Biochemist: Which surface does this antibody Fv cover on its target, a Lachnospiraceae helix-turn-helix transcriptional regulator?

Target: MGCTAARIKQLRISKDETQKELAEAIGVSVMAVSKYENGLSVPSDDTKVKIARHYGVSVEWLFFKP

Starting Fv: VH: QVQLVQSGAEVKKPGSSVKVSCKASGGTFRYSSTSWVRQAPGQGLEWMGWIFISSGIPNYAQKFQGRVIITADESSNTAYMELNSLKSEDTAVYYCAKLLVKYEDDSGDSSTEIKDIWGQGTMVTVSS VL: DIVLTQTPLSLPVSLGDQASISCRSSQSLLTVDGNNKLHWYLQKPGQSPKLLIYKASNRYSGVPDRFSGSGSGTDFTLKISRVEAEDLGVYFCSQSFQPSVFTFGAGTKLELK

The predicted pose of the binder on its target:
Amino acid sequence: MGCTAARIKQLRISKDETQKELAEAIGVSVMAVSKYENGLSVPSDDTKVKIARHYGVSVEWLFFKP
Amino acid sequence: QVQLVQSGAEVKKPGSSVKVSCKASGGTFRYSSTSWVRQAPGQGLEWMGWIFISSGIPNYAQKFQGRVIITADESSNTAYMELNSLKSEDTAVYYCAKLLVKYEDDSGDSSTEIKDIWGQGTMVTVSS
Amino acid sequence: DIVLTQTPLSLPVSLGDQASISCRSSQSLLTVDGNNKLHWYLQKPGQSPKLLIYKASNRYSGVPDRFSGSGSGTDFTLKISRVEAEDLGVYFCSQSFQPSVFTFGAGTKLELK
């Protein structure tokens, strides 16, 4: 849980992207992005794919690699 | 502060390959992407692709798909760009760069400043 | 793919002139947070490119205030109020609207007349 939340935030910040910009790109609310980045919610499988594609990384690395 | 130091100039024959290294020093490398950009003599800048060091997953510009291999070694803070089947048209300066990145340290603190960091460039000359 | 078109490709000036360089994007670079993901770089002779302006109008650290950027959406302008010798070189616009790619314009060479 902690690795994934941190990785999402690190990717977003490294691209100088706001939570609202990410939310728009992946079709979720800003609150949902906030919850993902704080470890309070796990994205759906569909949303995991959207996040990984948006940043050009793999779902495995982002969500499943320890 | 992060500096990017590239391997030295290379002279190559057509049909061969080249692998250019880009080592980060003075800071964290793993939390940001590293891009490769080339510039043929008298020409503009061409973005070739990028990699997040920690992911090991590159993204390539369509023009270079199939000929370029971008890799990284997180333990040595080094990114690599390998270009295969070299032609004279591949004669260029090859840069690695951190393009408009923000840093975040291991504690979760993030830099408030955009950073622009370029390597010194590596001249690759392809001639018979 | 997003295409950036710079005009002019060559801009001869005298020192002290005002200079203006245009960048046009094939798609809007304006995000839902009002950020224009259009940036300006200067490459001086024999040097690596360096960032001047990010997100259309923000001067990078150490960039003199004679440089200003403006525009939104698809049309962007870089202005130099009084050209100095150290400003000579090639100016590139770039975009980061698509986070998995980065694109440069063809460049505008600022040179002495």
């Amino acid at each position: 849980m902690g690795c994934t939340a941190a990785r999402i935030k690190q990717l977003r910040i490294s691209k100088d992207e706001t939570q609202k910009e990410l939310a728009e790109a992946i079709g979720v609310s800003v609150m949902a992005v906030s919850k993902y980045e704080n470890g309070l919610s796990v994205p759906s499988d569909d949303t995991k794919v959207k996040i990984a594609r948006h940043y050009g990384v793999s779902v495995e690395w982002l969500f499943f690699k320890p | 502060q992060v500096q990017l130091v590239q391997s030295g100039a290379e002279v190559k024959k057509p049909g061969s390959s080249v692998k250019v290294s880009c080592k980060a020093s003075g800071g964290t490398f793993r939390y940001s992407s590293t891009s490769w950009v080339r510039q043929a003599p008298g020409q503009g800048l061409e973005w070739m692709g990028w990699i997040f060091i920690s992911s090991g997953i590159p993204n390539y510009a369509q023009k270079f798909q199939g000929r370029v291999i971008i890799t990284a070694d997180e333990s040595s803070n080094t990114a690599y760009m390998e270009l295969n089947s070299l032609k004279s048209e591949d004669t260029a300066v090859y840069y690695c760069a951190k393009l408009l990145v923000k840093y975040e340290d291991d504690s979760g603190d993030s830099s408030t400043e955009i950073k622009d960091i370029w390597g010194q460039g590596t001249m690759v000359t392809v001639s018979s | 793919d997003i295409v950036l078109t710079q005009t002019p490709l060559s801009l001869p000036v005298s020192l002290g002139d005002q200079a203006s360089i245009s960048c046009r994007s094939s798609q809007s670079l304006l995000t839902v947070d009002g950020n224009n993901k259009l940036h300006w770089y200067l490459q001086k002779p024999g040097q690596s490119p360096k960032l001047l302006i990010y997100k259309a109008s923000n001067r990078y650290s150490g960039v003199p205030d004679r440089f200003s950027g403006s525009g939104s959406g698809t049309d962007f302008t870089l202005k130099i109020s009084r050209v100095e010798a150290e400003d000579l070189g090639v100016y590139f616009c770039s975009q980061s609207f698509q986070p998995s790619v980065f694109t440069f314009g063809a460049g505008t060479k600022l040179e002495l007349k």

Structural biologist: Mainly Gln10 to Glu24, two helical stretches joined by an acidic loop, plus His54 to Trp61. All structures and binding effects here are computed, not measured. Numbering is sequential along each chain, and binder residues carry VH or VL; the others are the target's.

Biochemist: VH Ser55 touches Trp61, while VL Asp33 hydrogen-bonds to Thr18 beside Lys20 and Glu21. Does a design with VH p.Ser55Lys and VL p.Asp33Gly hold on more tightly?

Structural biologist: Seemingly not; its predicted grip loosens greatly. No reliable pose emerges, so contacts cannot tell us which mutation is responsible.

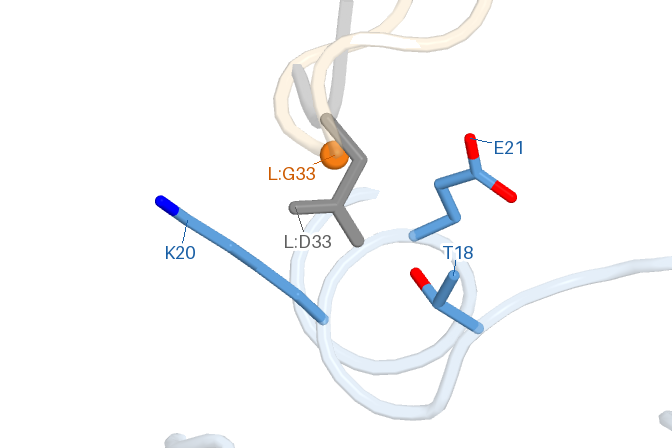
VL p.Asp33Gly near Thr18, Lys20 and Glu21, with old side chains gray, new ones orange and target residues blue. Throughout, dashed lines are the polar contacts of just the one model drawn; the text follows the consensus of the predictions, so the two can differ.

Biochemist: VH Trp50 rests against Lys15. Would VH p.Trp50Ile be worth keeping, together with VH p.Ser55Arg at the Trp61 contact?

Structural biologist: No, predicted binding declines sharply, and the pose is uncertain. VH position 55 may not accommodate long cations, though neither lysine nor arginine is tested alone.

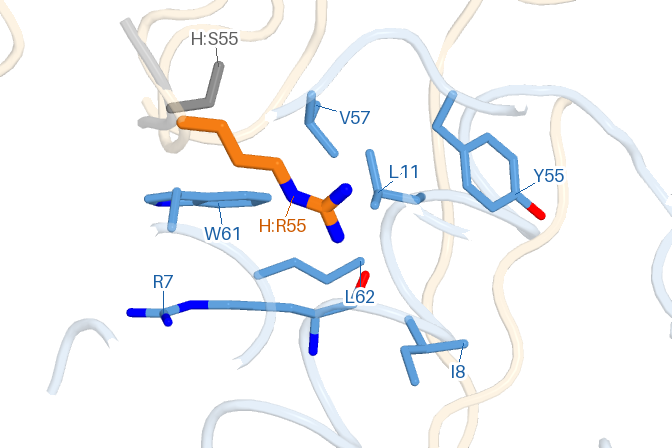
VH p.Ser55Arg overlaid on the earlier pose, near target Arg7, Leu11 and Trp61.

Biochemist: VL Lys37 binds the Asp16 backbone and salt-bridges Glu21; VL Pro99 touches His54 and hydrogen-bonds through its backbone to Lys15. Is VL p.Lys37Arg with VL p.Pro99Asp an improvement or a regression?

Structural biologist: A large predicted regression, without a dependable pose. Bulkier arginine or the loss of proline's rigidity might upset those bonds. The starting design remains the incumbent.

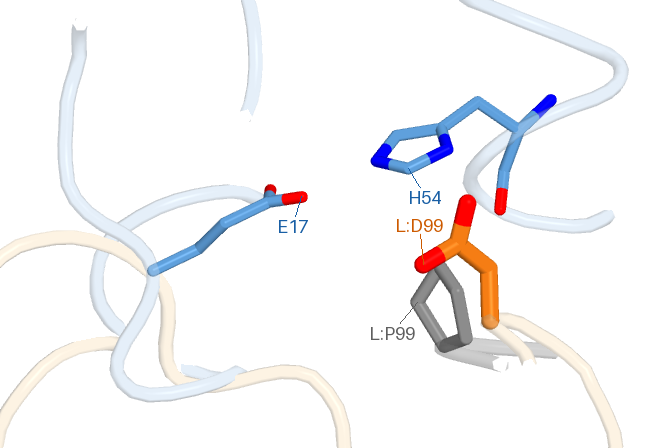
VL p.Pro99Asp overlaid on the earlier pose, near target Glu17 and His54.

Biochemist: Suppose someone swaps in VH p.Leu99Gln, where leucine makes no lasting contact, and VL p.Asp33Ser, beside Thr18 and Glu21. An upgrade?

Structural biologist: Yes, a predicted upgrade, and both carry forward. VH Gln99 makes no lasting contact either. VL Ser33 keeps the Thr18 hydrogen bond while removing a negative charge beside Glu21. Reduced repulsion is plausible, although the pairing prevents assigning credit.

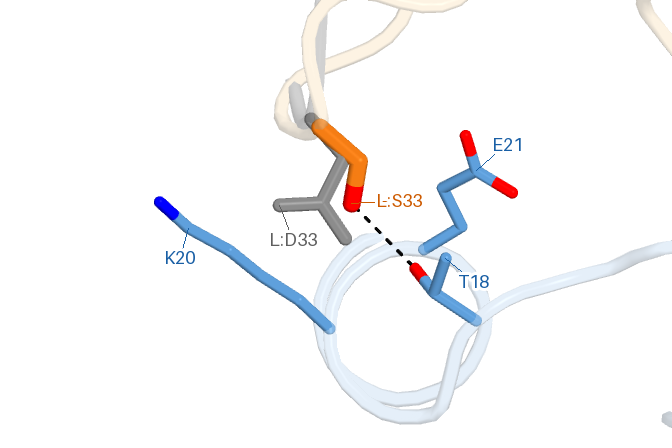
VL p.Asp33Ser beside target Thr18, Lys20 and Glu21.

Biochemist: In CDR-H2, VH Phe52 now touches Leu11 and Val57, and VH Ser54 touches Trp61. Rate VH p.Phe52Ile with VH p.Ser54Thr: helps, hurts or neutral?

Structural biologist: Helps, by prediction, so both join the incumbent. VH Ile52 only grazes Leu11, Tyr55 and Val57, but VH Thr54 makes a backbone hydrogen bond to Trp61, and VH Tyr31 reaches Leu11. Removing the ring may let neighbouring residues settle closer.

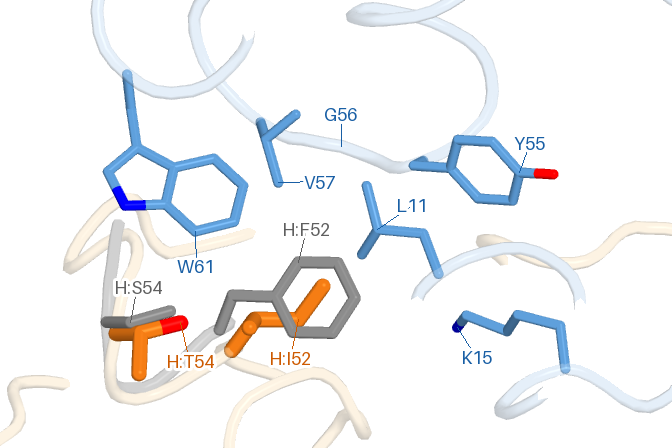
VH p.Phe52Ile and VH p.Ser54Thr near target Leu11, Tyr55, Val57 and Trp61.

Biochemist: VH Val101 in CDR-H3 brushes Ser14, and VL Phe102 has no consistent contact. Do VH p.Val101Tyr and VL p.Phe102Glu tighten the hold?

Structural biologist: Seemingly yes; predicted binding improves and both stay. VH Tyr101 lies against Ile13, Ser14 and Asp16, while VL Glu102 finds no steady partner. VH Trp50 gains contact with Lys15, and VH Tyr103 with Ile13 and the Asp16 backbone. However, VH Lys102 loses Ile13 and its Asp16 salt bridge, and VH Tyr31 leaves Leu11. The new ring may fill space that valine leaves open, but its effect is not isolated.

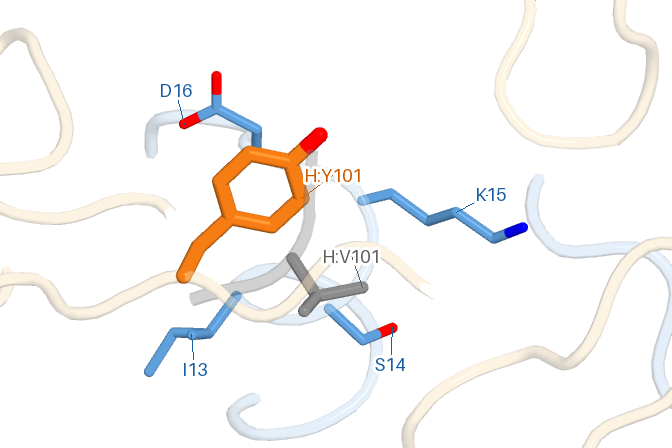
VH p.Val101Tyr near target Ile13, Ser14 and Asp16, with the old binder overlaid on the new pose.

Biochemist: VL Thr31 hydrogen-bonds to Glu21, and VL Pro99 nestles among Lys15, His54 and Tyr55. Would VL p.Thr31His with VL p.Pro99Tyr be worth adopting?

Structural biologist: No, computed binding declines steeply. VL His31 touches Glu21 and Glu24, and VL Tyr99 touches Lys15, Glu17 and His54, but both positions lose their hydrogen bonds. VL Ser33 also switches its bond from Thr18 to Glu21. Added bulk apparently cannot replace that polar network.

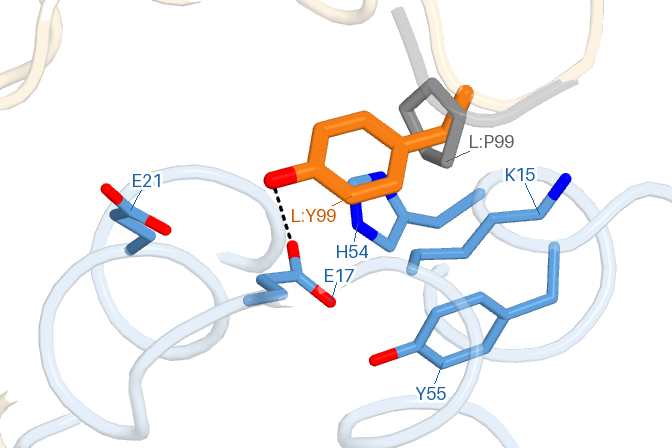
VL p.Pro99Tyr near target Lys15, Glu17, His54 and Tyr55.

Biochemist: VH Ile57 skims Gly56 and Ser58. Is VH p.Ile57Gln an improvement or a regression over the incumbent?

Structural biologist: Neither; it is predicted to perform on par, so isoleucine stays. Glutamine contacts Val57 and Ser58 and bonds to the latter's backbone, perhaps only repaying the cost of taking its amide out of water.

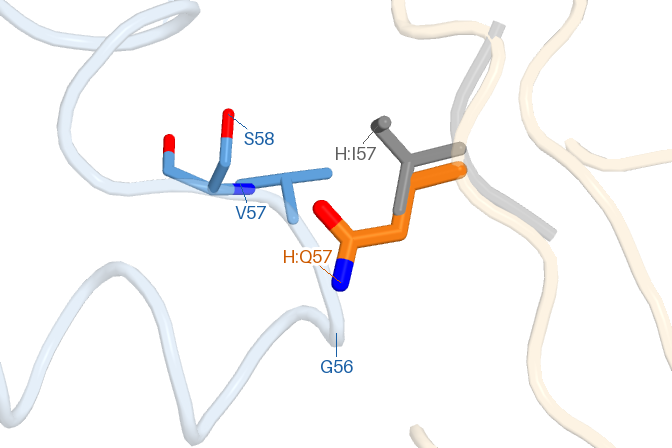
VH p.Ile57Gln beside target Gly56, Val57 and Ser58.

Biochemist: Suppose VL p.Thr31Val and VL p.Ser33Ile replace the hydroxyls bonding to Glu21 and Thr18. Is that an upgrade?

Structural biologist: No, a large predicted downgrade. VL Val31 touches Glu21 without bonding, VL Ile33 loses steady contact, and VL Val32 loses both Glu24 and its backbone bond to Lys20. This part of CDR-L1 probably needs small polar side chains.

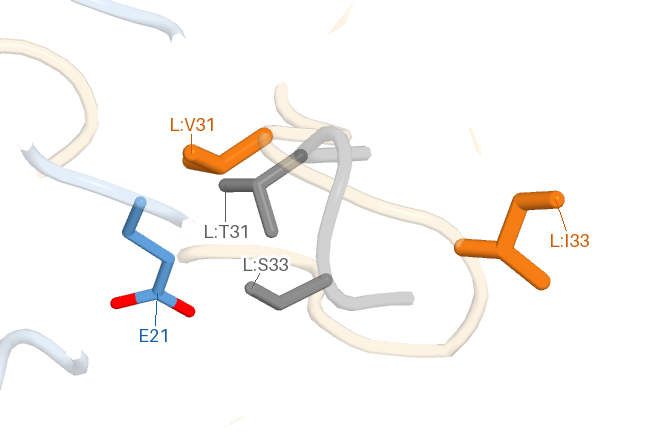
VL p.Thr31Val and VL p.Ser33Ile near target Glu21, with the old binder overlaid on the new pose.

Biochemist: VL Ser33 bonds to Thr18, and VL Lys55 salt-bridges Asp16. How do you rate VL p.Ser33Arg with VL p.Lys55Asn?

Structural biologist: The pair hurts predicted binding badly and leaves no trustworthy pose. Arginine may crowd the site, and neutral asparagine cannot form the salt bridge; either could matter.

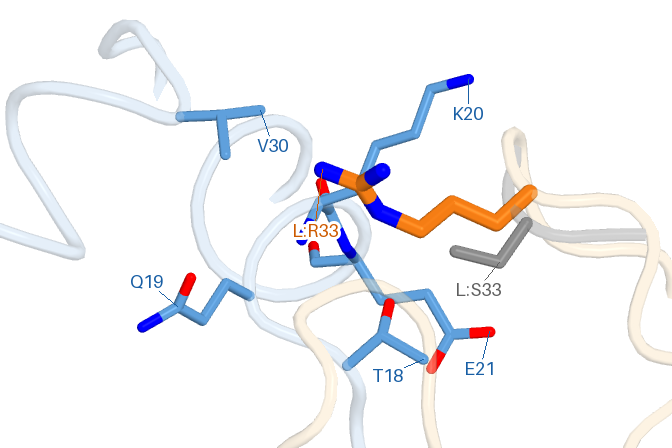
VL p.Ser33Arg overlaid on the earlier pose, near target Thr18, Lys20 and Glu21.

Biochemist: VH Phe29 in CDR-H1 has no persistent target contact. Does the VH p.Phe29Tyr design hold on more tightly?

Structural biologist: Seemingly not; its modelled grip stays similar, and the incumbent stands. Tyrosine also stays off the target, which probably explains the indifference.

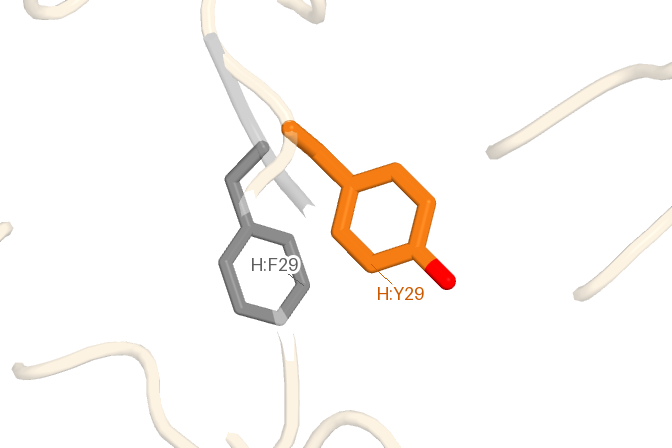
VH p.Phe29Tyr, with no target residue close enough to draw.

Biochemist: VL Val32 sits against Lys20, Glu21 and Glu24, its backbone bonding to Lys20. Would VL p.Val32Leu be worth keeping?

Structural biologist: No, predicted binding declines. Leucine retains only Glu24. VH Ser107 gains a backbone bond with Gln19, but VH Tyr103 loses its bonds to the Asp16 and Glu17 backbones. The longer side chain may shift the whole Fv.

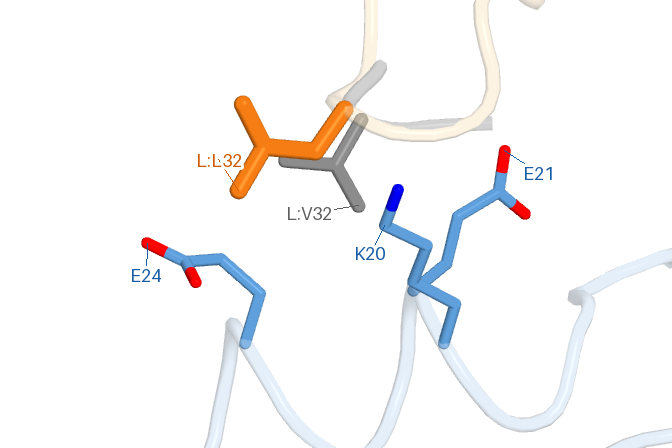
VL p.Val32Leu beside target Lys20, Glu21 and Glu24.

Biochemist: VH Pro58 in CDR-H2 has no regular target partner. Is VH p.Pro58Lys an improvement or a regression?

Structural biologist: A predicted improvement, giving a new incumbent. Lysine merely brushes Gly56 and Val57. VH Arg30 gains a backbone bond to Gln10, while VH Tyr31 trades Arg7, Ser14 and Trp61 for Lys9 and Ile13. Lysine's own contacts do not explain the gain; removing proline may let the loops rearrange.

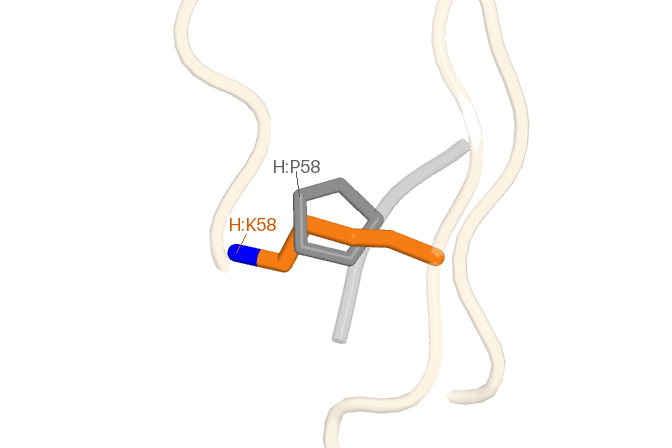
VH p.Pro58Lys, with the old binder overlaid on the new pose and no target residue close enough to draw.

Biochemist: Suppose VL p.Lys55Arg goes in at the Asp16 salt bridge. Would that be an upgrade?

Structural biologist: No, the prediction is more of a wash, so lysine stays. Arginine keeps the bridge, suggesting that charge matters more than shape here.

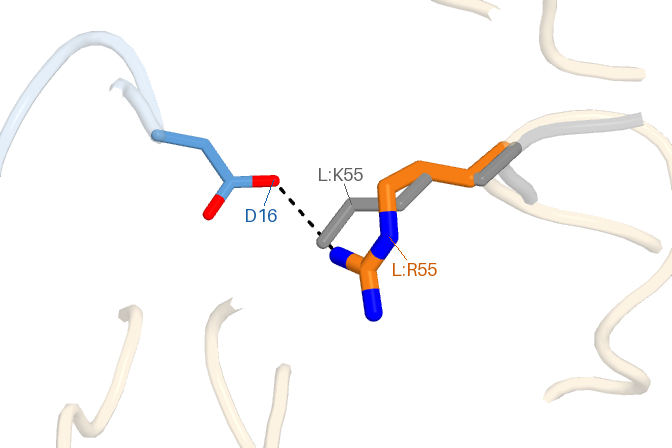
VL p.Lys55Arg beside target Asp16.

Biochemist: Rate VL p.Thr31Ser, where threonine touches and hydrogen-bonds to Glu21: helps, hurts or neutral?

Structural biologist: Neutral, by prediction, and threonine stays. Serine preserves both interactions, so the hydroxyl appears more important than the methyl group.

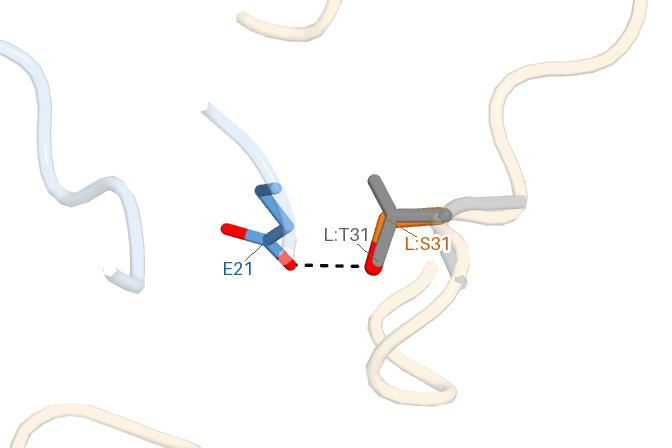
VL p.Thr31Ser beside target Glu21.

Biochemist: Which design comes out best overall?

Structural biologist: The one carrying p.Phe52Ile, p.Ser54Thr, p.Pro58Lys, p.Leu99Gln and p.Val101Tyr in VH, with p.Asp33Ser and p.Phe102Glu in VL. Its predicted binding is far better than the starting design's, and its interface is modelled with confidence.

Its sequence: VH: QVQLVQSGAEVKKPGSSVKVSCKASGGTFRYSSTSWVRQAPGQGLEWMGWIIITSGIKNYAQKFQGRVIITADESSNTAYMELNSLKSEDTAVYYCAKQLYKYEDDSGDSSTEIKDIWGQGTMVTVSS VL: DIVLTQTPLSLPVSLGDQASISCRSSQSLLTVSGNNKLHWYLQKPGQSPKLLIYKASNRYSGVPDRFSGSGSGTDFTLKISRVEAEDLGVYFCSQSFQPSVETFGAGTKLELK

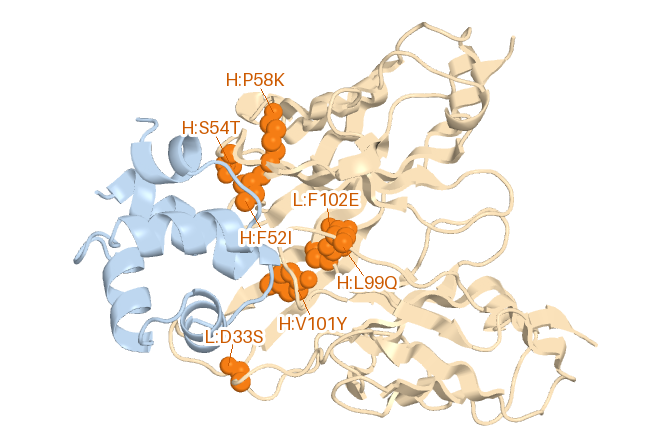
The final complex, with the target pale blue, the binder pale orange and side chains that differ from the start as orange spheres.

Biochemist: So what does this target want from a binder?

Structural biologist: The predictions favor small hydroxyl side chains at VL positions 31 and 33, facing Glu21 and Thr18, with valine between them. They favor positive charges opposite the acids, VL Lys37 at Glu21 and lysine or arginine at VL position 55 for Asp16, and retain VL Pro99 against His54 and Tyr55.

On the VH side, they favor aromatics: VH Tyr101 and VH Tyr103 cover the stretch from Ile13 to Thr18, and VH Trp50 meets Leu11, Lys15 and Val57. Smaller residues, VH Ile52, VH Thr54 and VH Ser55, end up around Gln10, and lysine is preferred to proline at VH position 58.

They argue against leucine at VL position 32. More tentatively, because those mutations come in pairs, they disfavor long cations at VH position 55, charge or bulk at VL position 33, and giving up VL Pro99 or the hydroxyls facing Thr18 and Glu21.